Biochemist: What surface does this minibinder cover on its target, a cupin type-2 domain-containing protein from Alistipes sp.?

Target: MERTKAYKYLALASGFRNAKAEPFEVTVEPNDQPIHLNTHPDQEFNLVLVGSLQLQIAGNDIILNEGDSIYFDASKPHGMKALNNKNVKFLAIII

Starting binder: MKEYVIEVPVDENKKKYVYVVEEEDGIGLAISLDPEKAKELAQIPPGIDKELALEIAKFAIDVYKKYKEN

Predicted structure:
Amino acid sequence: MERTKAYKYLALASGFRNAKAEPFEVTVEPNDQPIHLNTHPDQEFNLVLVGSLQLQIAGNDIILNEGDSIYFDASKPHGMKALNNKNVKFLAIII
Amino acid sequence: MKEYVIEVPVDENKKKYVYVVEEEDGIGLAISLDPEKAKELAQIPPGIDKELALEIAKFAIDVYKKYKEN
């Protein structure tokens, strides 16, 4: 399975100061389930590339359209959902 | 407590607005095609050090530009 795209491979860790920052392209498929909240011991920067994404984070409910970004503490409860019944793609940088 | 905005062309008709808010305990960073939304999104903590925030912004804009070219 080839999970790496050209953007991920080159831009990934070699350019970041901490070497811990890992960029990913993430796809979220629409579904009818309620948003499931998770926590992780890291921080996350998201930039929506295609579609619209609903993000719930630390009690906030945020709508990110194509071209919008957010930086948040992933150790707080957070979850995402694709809006408008369409796949969403976003750049995620995990720190 | 300083804030500033940078306009970055994405293509002939679109610009991204990079909003940066410097506070005593960190830095807020947001990027959006809508300047008011960029300002709002930048108000959500947490902060990271300034140099890493700028590296992230540059990388993200480059990825977005390449994505819109395809």

Structural biologist: A largely hydrophobic face of the target's strands, including Phe45, Leu47, Ile93 and Ile95. The binder lays its second helix across it and pairs its third strand with the target strand around Ser69. All structures and effects here come from computational prediction, and none has been confirmed by experiment.

Biochemist: What does p.Ala60Leu do in the binder's second helix?

Structural biologist: This mutant is predicted to bind far more weakly than the starting design. Ala60 rests on target Phe45, and with leucine the binder cannot be placed reliably. The larger side chain may not fit this arrangement.

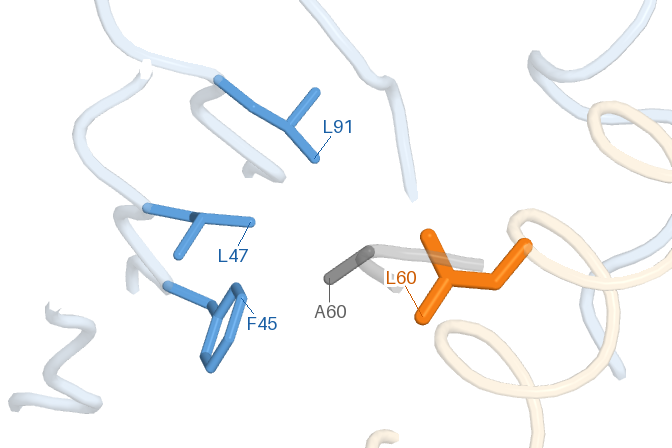
p.Ala60Leu laid onto the starting pose near target Phe45, Leu47 and Leu91, with the old side chain gray, the new one orange and target residues blue. Each close-up shows one of several predicted models, with close polar atoms joined by dashes; the discussion ignores those that don't recur across predictions.

Biochemist: And p.Ile31Arg + p.Asp49Asn?

Structural biologist: Predicted binding is weaker, and the pose is uncertain. Strand residue Ile31 touches target Phe45 and hydrogen-bonds through its backbone to Ser69, while loop residue Asp49 has no steady partner. A charge beside Phe45 is the likelier problem, though the replacements come together.

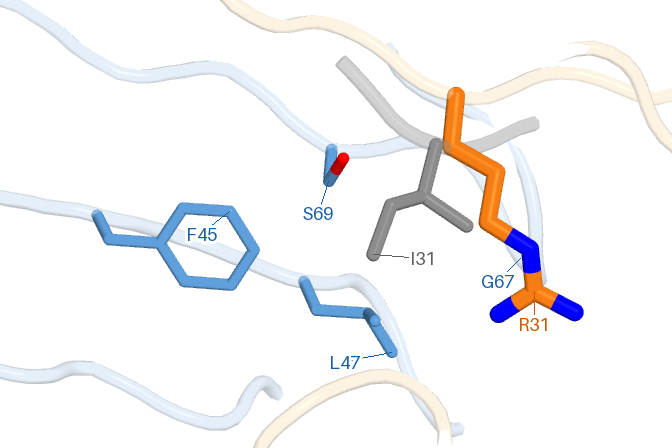
p.Ile31Arg near target Phe45, Leu47, Gly67 and Ser69.

Biochemist: What about p.Tyr64Met, in the second helix?

Structural biologist: Predicted binding is essentially unchanged. Methionine keeps the contact with target Leu47 but loses Gly67. Binder Lys16's hydrogen bond to Gly67 and Lys68's salt bridge to target Glu66 also go, apparently at little cost.

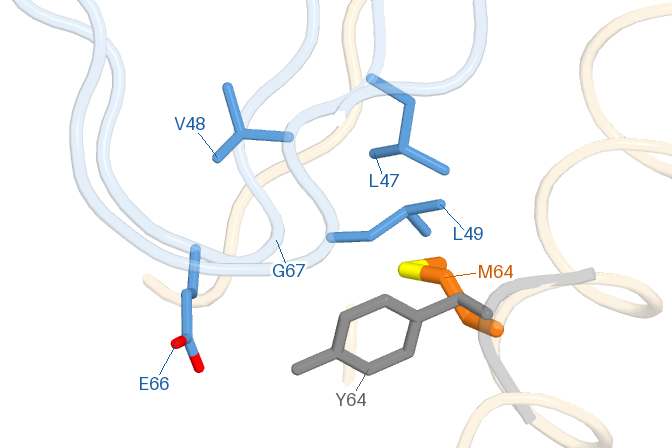
p.Tyr64Met near target Leu47, Leu49 and Gly67.

Biochemist: How does p.Leu52Glu fare in that helix?

Structural biologist: It is predicted to bind about as tightly. Glutamate still touches target Ile95, as leucine does, and adds a hydrogen bond to Asn18. Binder Leu29 also pairs with target Tyr71, while Ile48 leaves that ring. The starting design remains the running best.

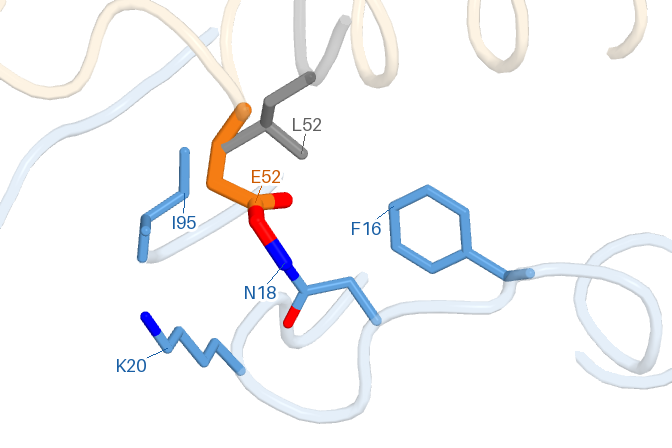
p.Leu52Glu near target Asn18 and Ile95.

Biochemist: And p.Lys37Met + p.Glu55Met?

Structural biologist: The pair is predicted to impair binding, leaving no dependable pose. Lys37, in the first helix, forms a salt bridge with target Asp68 and a hydrogen bond to the Ile63 backbone. Glu55, in the second, touches target Phe16 and bonds to the Arg17 backbone. Methionine cannot reproduce those polar interactions, but either loss could be responsible.

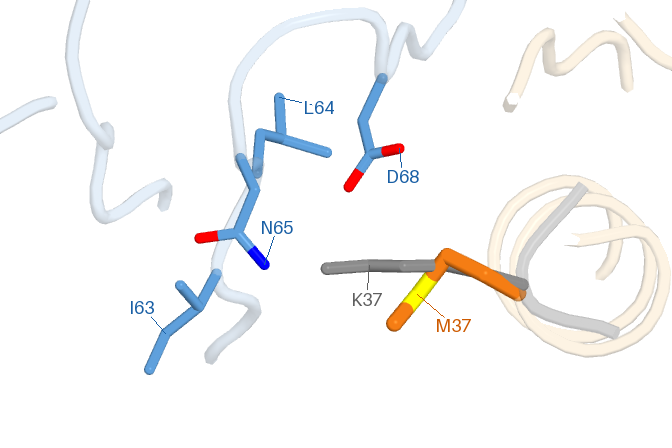
p.Lys37Met near target Ile63 and Asp68.

Biochemist: What happens with p.Pro46Tyr + p.Ile48Lys, in the loop between the helices?

Structural biologist: This mutant is predicted to bind more tightly and becomes the running best. Both original residues lean on target Tyr71. Tyr46 only grazes Asp73, but Lys48 forms a salt bridge with it, and backbone hydrogen bonds to Gln43 and Tyr71. Binder Leu29 again pairs with Tyr71. The polar contacts may help, though neither replacement is isolated.

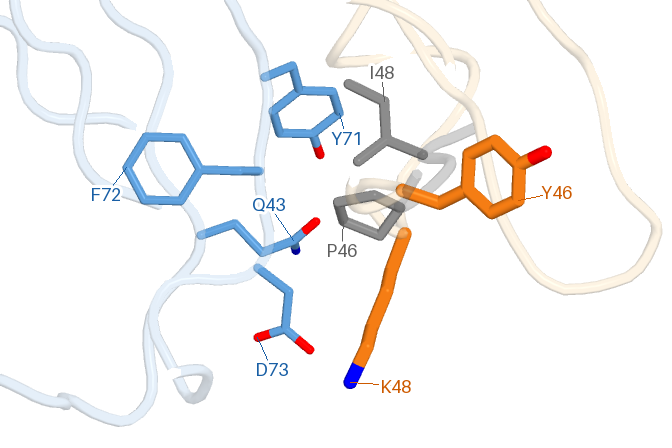
p.Pro46Tyr + p.Ile48Lys near target Gln43, Tyr71, Phe72 and Asp73.

Biochemist: Then p.Tyr46Ala on that design?

Structural biologist: It is predicted to boost binding, so Ala46 and Lys48 carry forward. Where tyrosine scarcely meets the target, alanine nestles against Tyr71 and Phe72. A small side chain probably lets the loop sit closer. Binder Leu41 also moves from target Leu64 to Ile70.

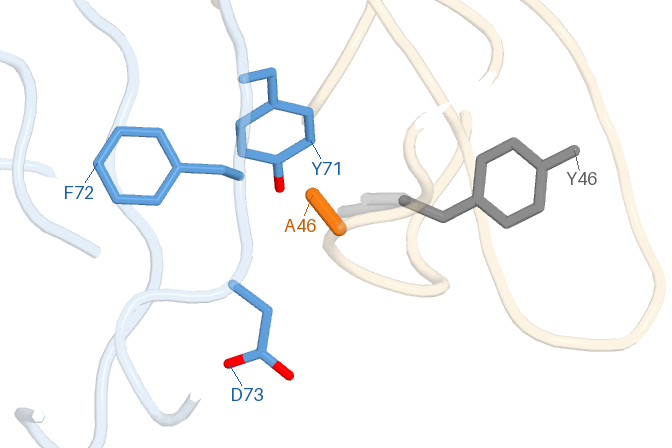
p.Tyr46Ala near target Tyr71, Phe72 and Asp73.

Biochemist: What does p.Ile31Leu do to the strand?

Structural biologist: Predicted binding holds steady. Leucine keeps isoleucine's contacts with target Phe45 and Ser69, including the backbone pairing, so either hydrophobic shape seems to serve.

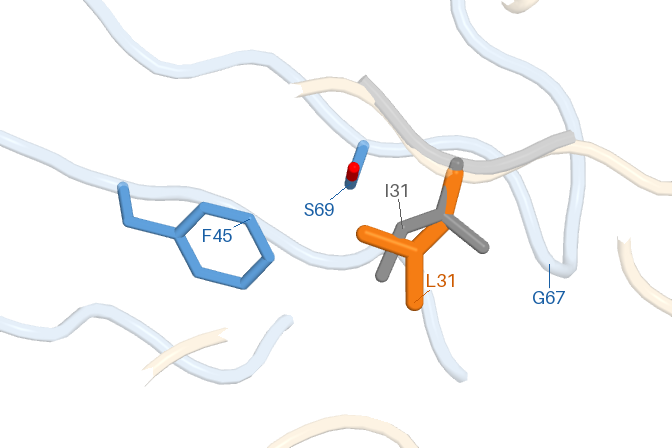
p.Ile31Leu near target Phe45, Gly67 and Ser69.

Biochemist: And p.Ile31Arg alone?

Structural biologist: It is predicted to diminish binding sharply, and no reliable pose emerges. Arginine is therefore enough to do harm here. Its long, charged side chain presumably suits the space beside target Phe45 poorly, where isoleucine and leucine both fit.

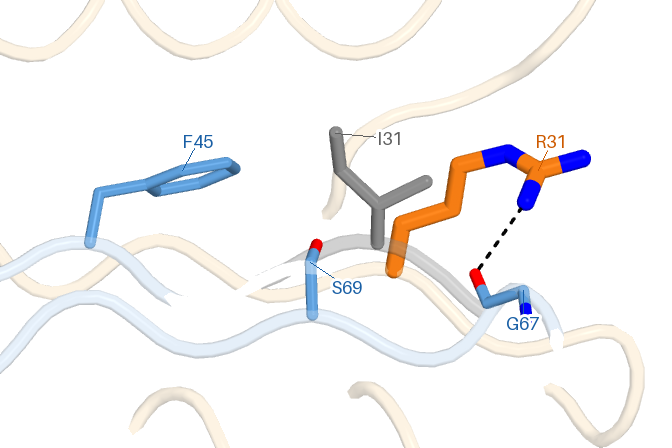
p.Ile31Arg near target Phe45, Gly67 and Ser69.

Biochemist: How about p.Ile44Val, in the loop?

Structural biologist: It makes little difference to predicted binding. Isoleucine lies against target Asn60, whereas valine just brushes Tyr71, and binder Leu41 loses target Ile62 and Ile70. These contacts appear dispensable.

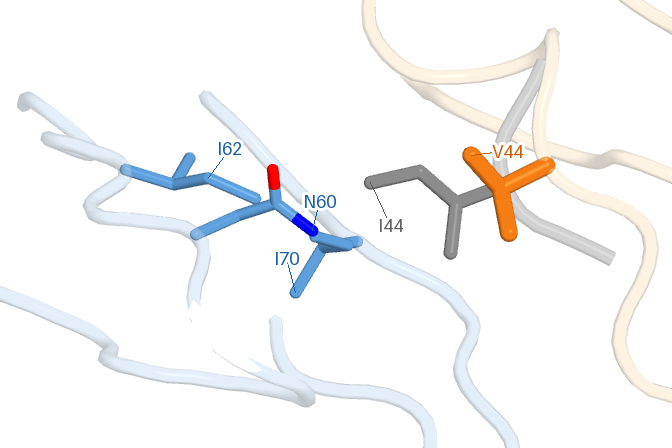
p.Ile44Val near target Asn60, Ile62 and Ile70.

Biochemist: And p.Lys66Phe, toward the end of the second helix?

Structural biologist: Predicted binding is much the same. Lysine touches target Leu12, while phenylalanine finds no lasting partner, suggesting that this position contributes little.

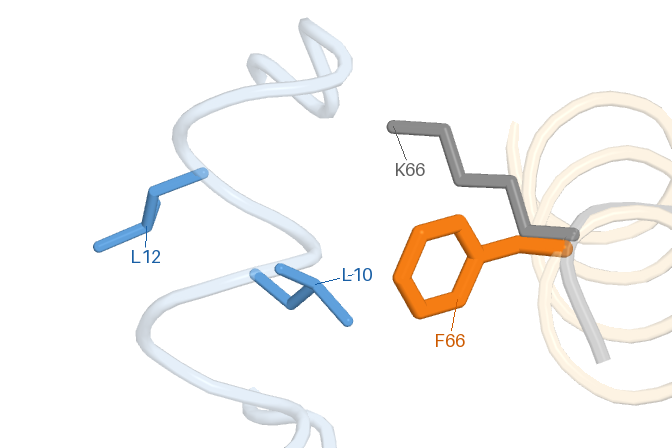
p.Lys66Phe near target Leu10 and Leu12.

Biochemist: What about p.Ala30Asp, in the third strand?

Structural biologist: This mutant is predicted to bind more weakly. Alanine hardly reaches target Ser69, whereas aspartate contacts Ser69 and Ile70 and hydrogen-bonds to the Ile70 backbone. However, the binder shifts and its Leu29 loses target Phe45. The new bond may not repay that displacement or the partial burial of a charge.

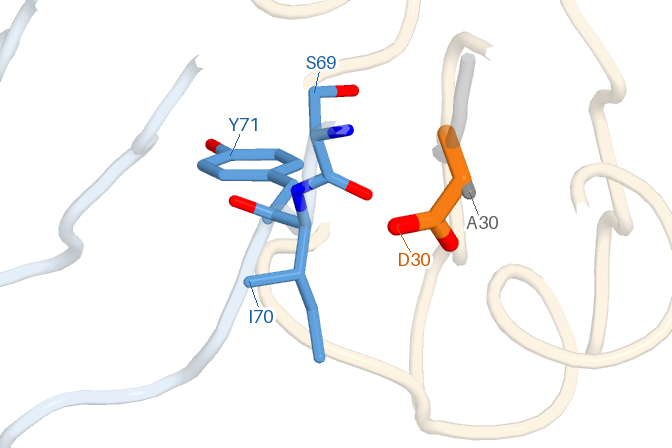
p.Ala30Asp near target Ser69, Ile70 and Tyr71.

Biochemist: What does p.Ala60Leu do with Ala46 and Lys48 in place?

Structural biologist: Predicted binding is far stronger, making this the running best. Leucine keeps alanine's contact with target Phe45 and reaches Leu47. Along the same helix, Ala53 gains target Tyr71, Phe59 gains Leu10 and Tyr64 gains Leu49, although strand residue Leu29 loses Phe45. Since this replacement has the opposite effect in the starting design, the altered loop may seat the helix so that leucine fits.

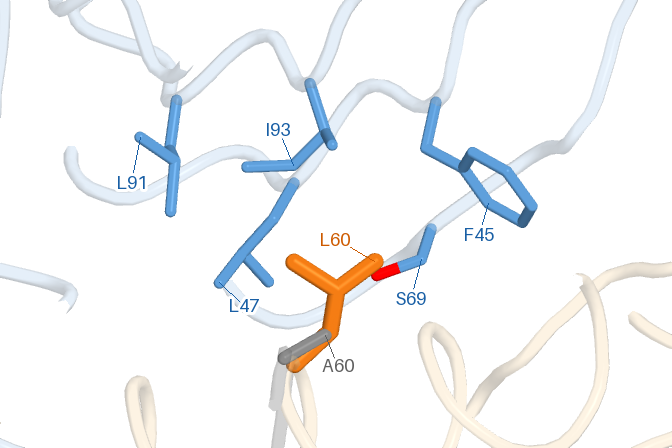
p.Ala60Leu near target Phe45, Leu47, Leu91 and Ile93.

Biochemist: And p.Lys37Leu + p.Val63Leu?

Structural biologist: Together they are predicted to impair binding severely. Leu37 lacks lysine's salt bridge to target Asp68 and hydrogen bond to Ile63. In the second helix, Val63 touches target Tyr9, whereas Leu63 only skims Leu47 and Leu91. Binder Glu55 and Ile56 also lose target Phe16. Either replacement could contribute.

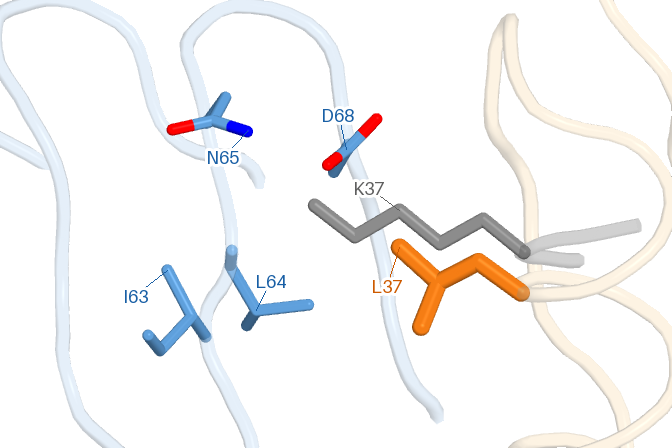
p.Lys37Leu near target Ile63 and Asp68.

Biochemist: How does p.Ala46Val fare?

Structural biologist: It is predicted to bind much more weakly, with no trustworthy pose. Alanine fits against target Tyr71 and Phe72, and valine's branch may crowd that spot. Size alone cannot explain it, since tyrosine is accommodated in an earlier design, largely clear of the target.

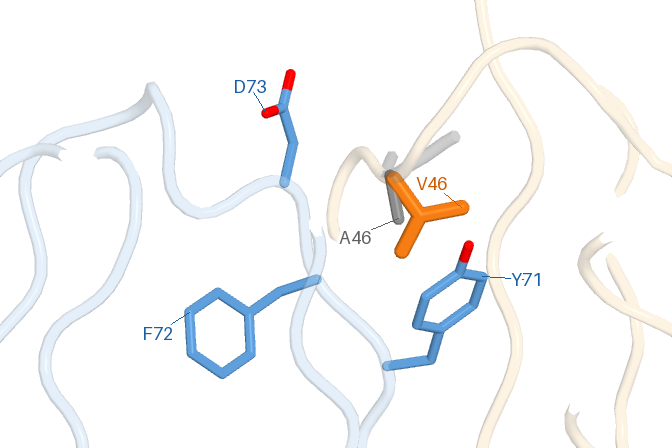
p.Ala46Val near target Tyr71, Phe72 and Asp73.

Biochemist: What about p.Phe59Ser + p.Asp62Asn, in the second helix?

Structural biologist: Predicted binding is far weaker. Phe59 lies among target Tyr9, Leu10, Ala13, Phe16 and Ile93, while Asp62 only grazes Ala13. Neither new residue holds a contact, and binder Glu55 and Ile56 lose Phe16. Removing the ring from that hydrophobic cluster is the probable cause, though it is not tested alone.

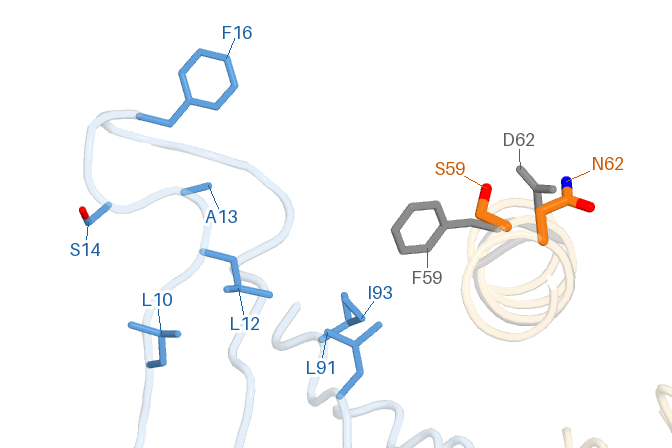
p.Phe59Ser + p.Asp62Asn near target Leu10, Ala13, Phe16 and Ile93.

Biochemist: And p.Lys37Ile + p.Ile56Leu?

Structural biologist: They are predicted to diminish binding greatly. Leu56 keeps isoleucine's contacts in the second helix with target Phe16, Phe45, Ile93 and Ile95. Ile37 loses lysine's polar bonds and barely reaches target Asn65 and Asp68. That points toward the lysine, although a poorer fit at position 56 remains possible.

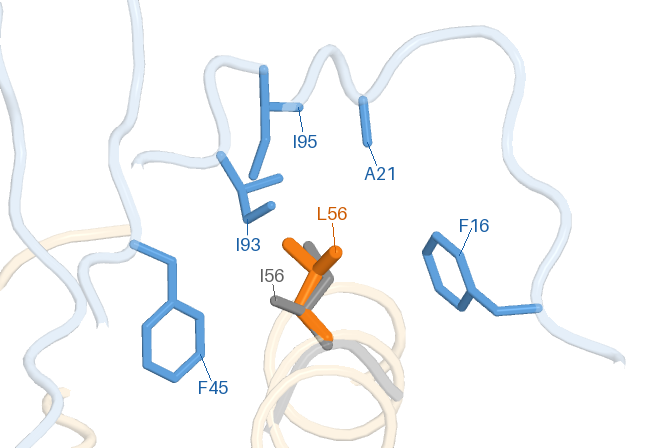
p.Ile56Leu near target Phe16, Phe45, Ile93 and Ile95.

Biochemist: Which design comes out best overall?

Structural biologist: The one carrying p.Pro46Ala + p.Ile48Lys + p.Ala60Leu. It is predicted to bind far more tightly than the start, with a confidently modelled interface.

Its sequence is: MKEYVIEVPVDENKKKYVYVVEEEDGIGLAISLDPEKAKELAQIPAGKDKELALEIAKFLIDVYKKYKEN

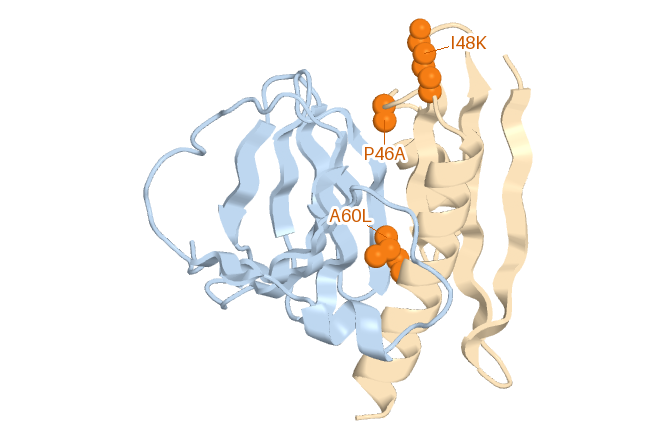
The final complex, with the target pale blue, the binder pale orange and side chains that differ from the start as orange spheres.

Biochemist: So what does this target want from a binder?

Structural biologist: The predictions favor a hydrophobic helix face, with Ile56, Phe59 and Leu60 covering the target's Phe16, Phe45, Leu47 and Ile93. Leu60 is favored only with the altered loop, where alanine suits position 46 against target Tyr71 and Phe72. Lys48 accompanies it, but in the final model Gly47 makes the backbone bonds to target Gln43 and Tyr71, so the lysine's own role is uncertain.

They also favor backbone pairing of binder residues 29 and 31 with target Tyr71 and Ser69, with isoleucine or leucine at 31. Lys37 beside target Asp68 looks worth keeping: every mutant lacking it has weaker predicted binding, although each carries another replacement. Binder positions 44, 52, 64 and 66 tolerate the changes tried. The predictions argue against arginine at 31, aspartate at 30, valine at 46 and, probably, a small polar residue at 59.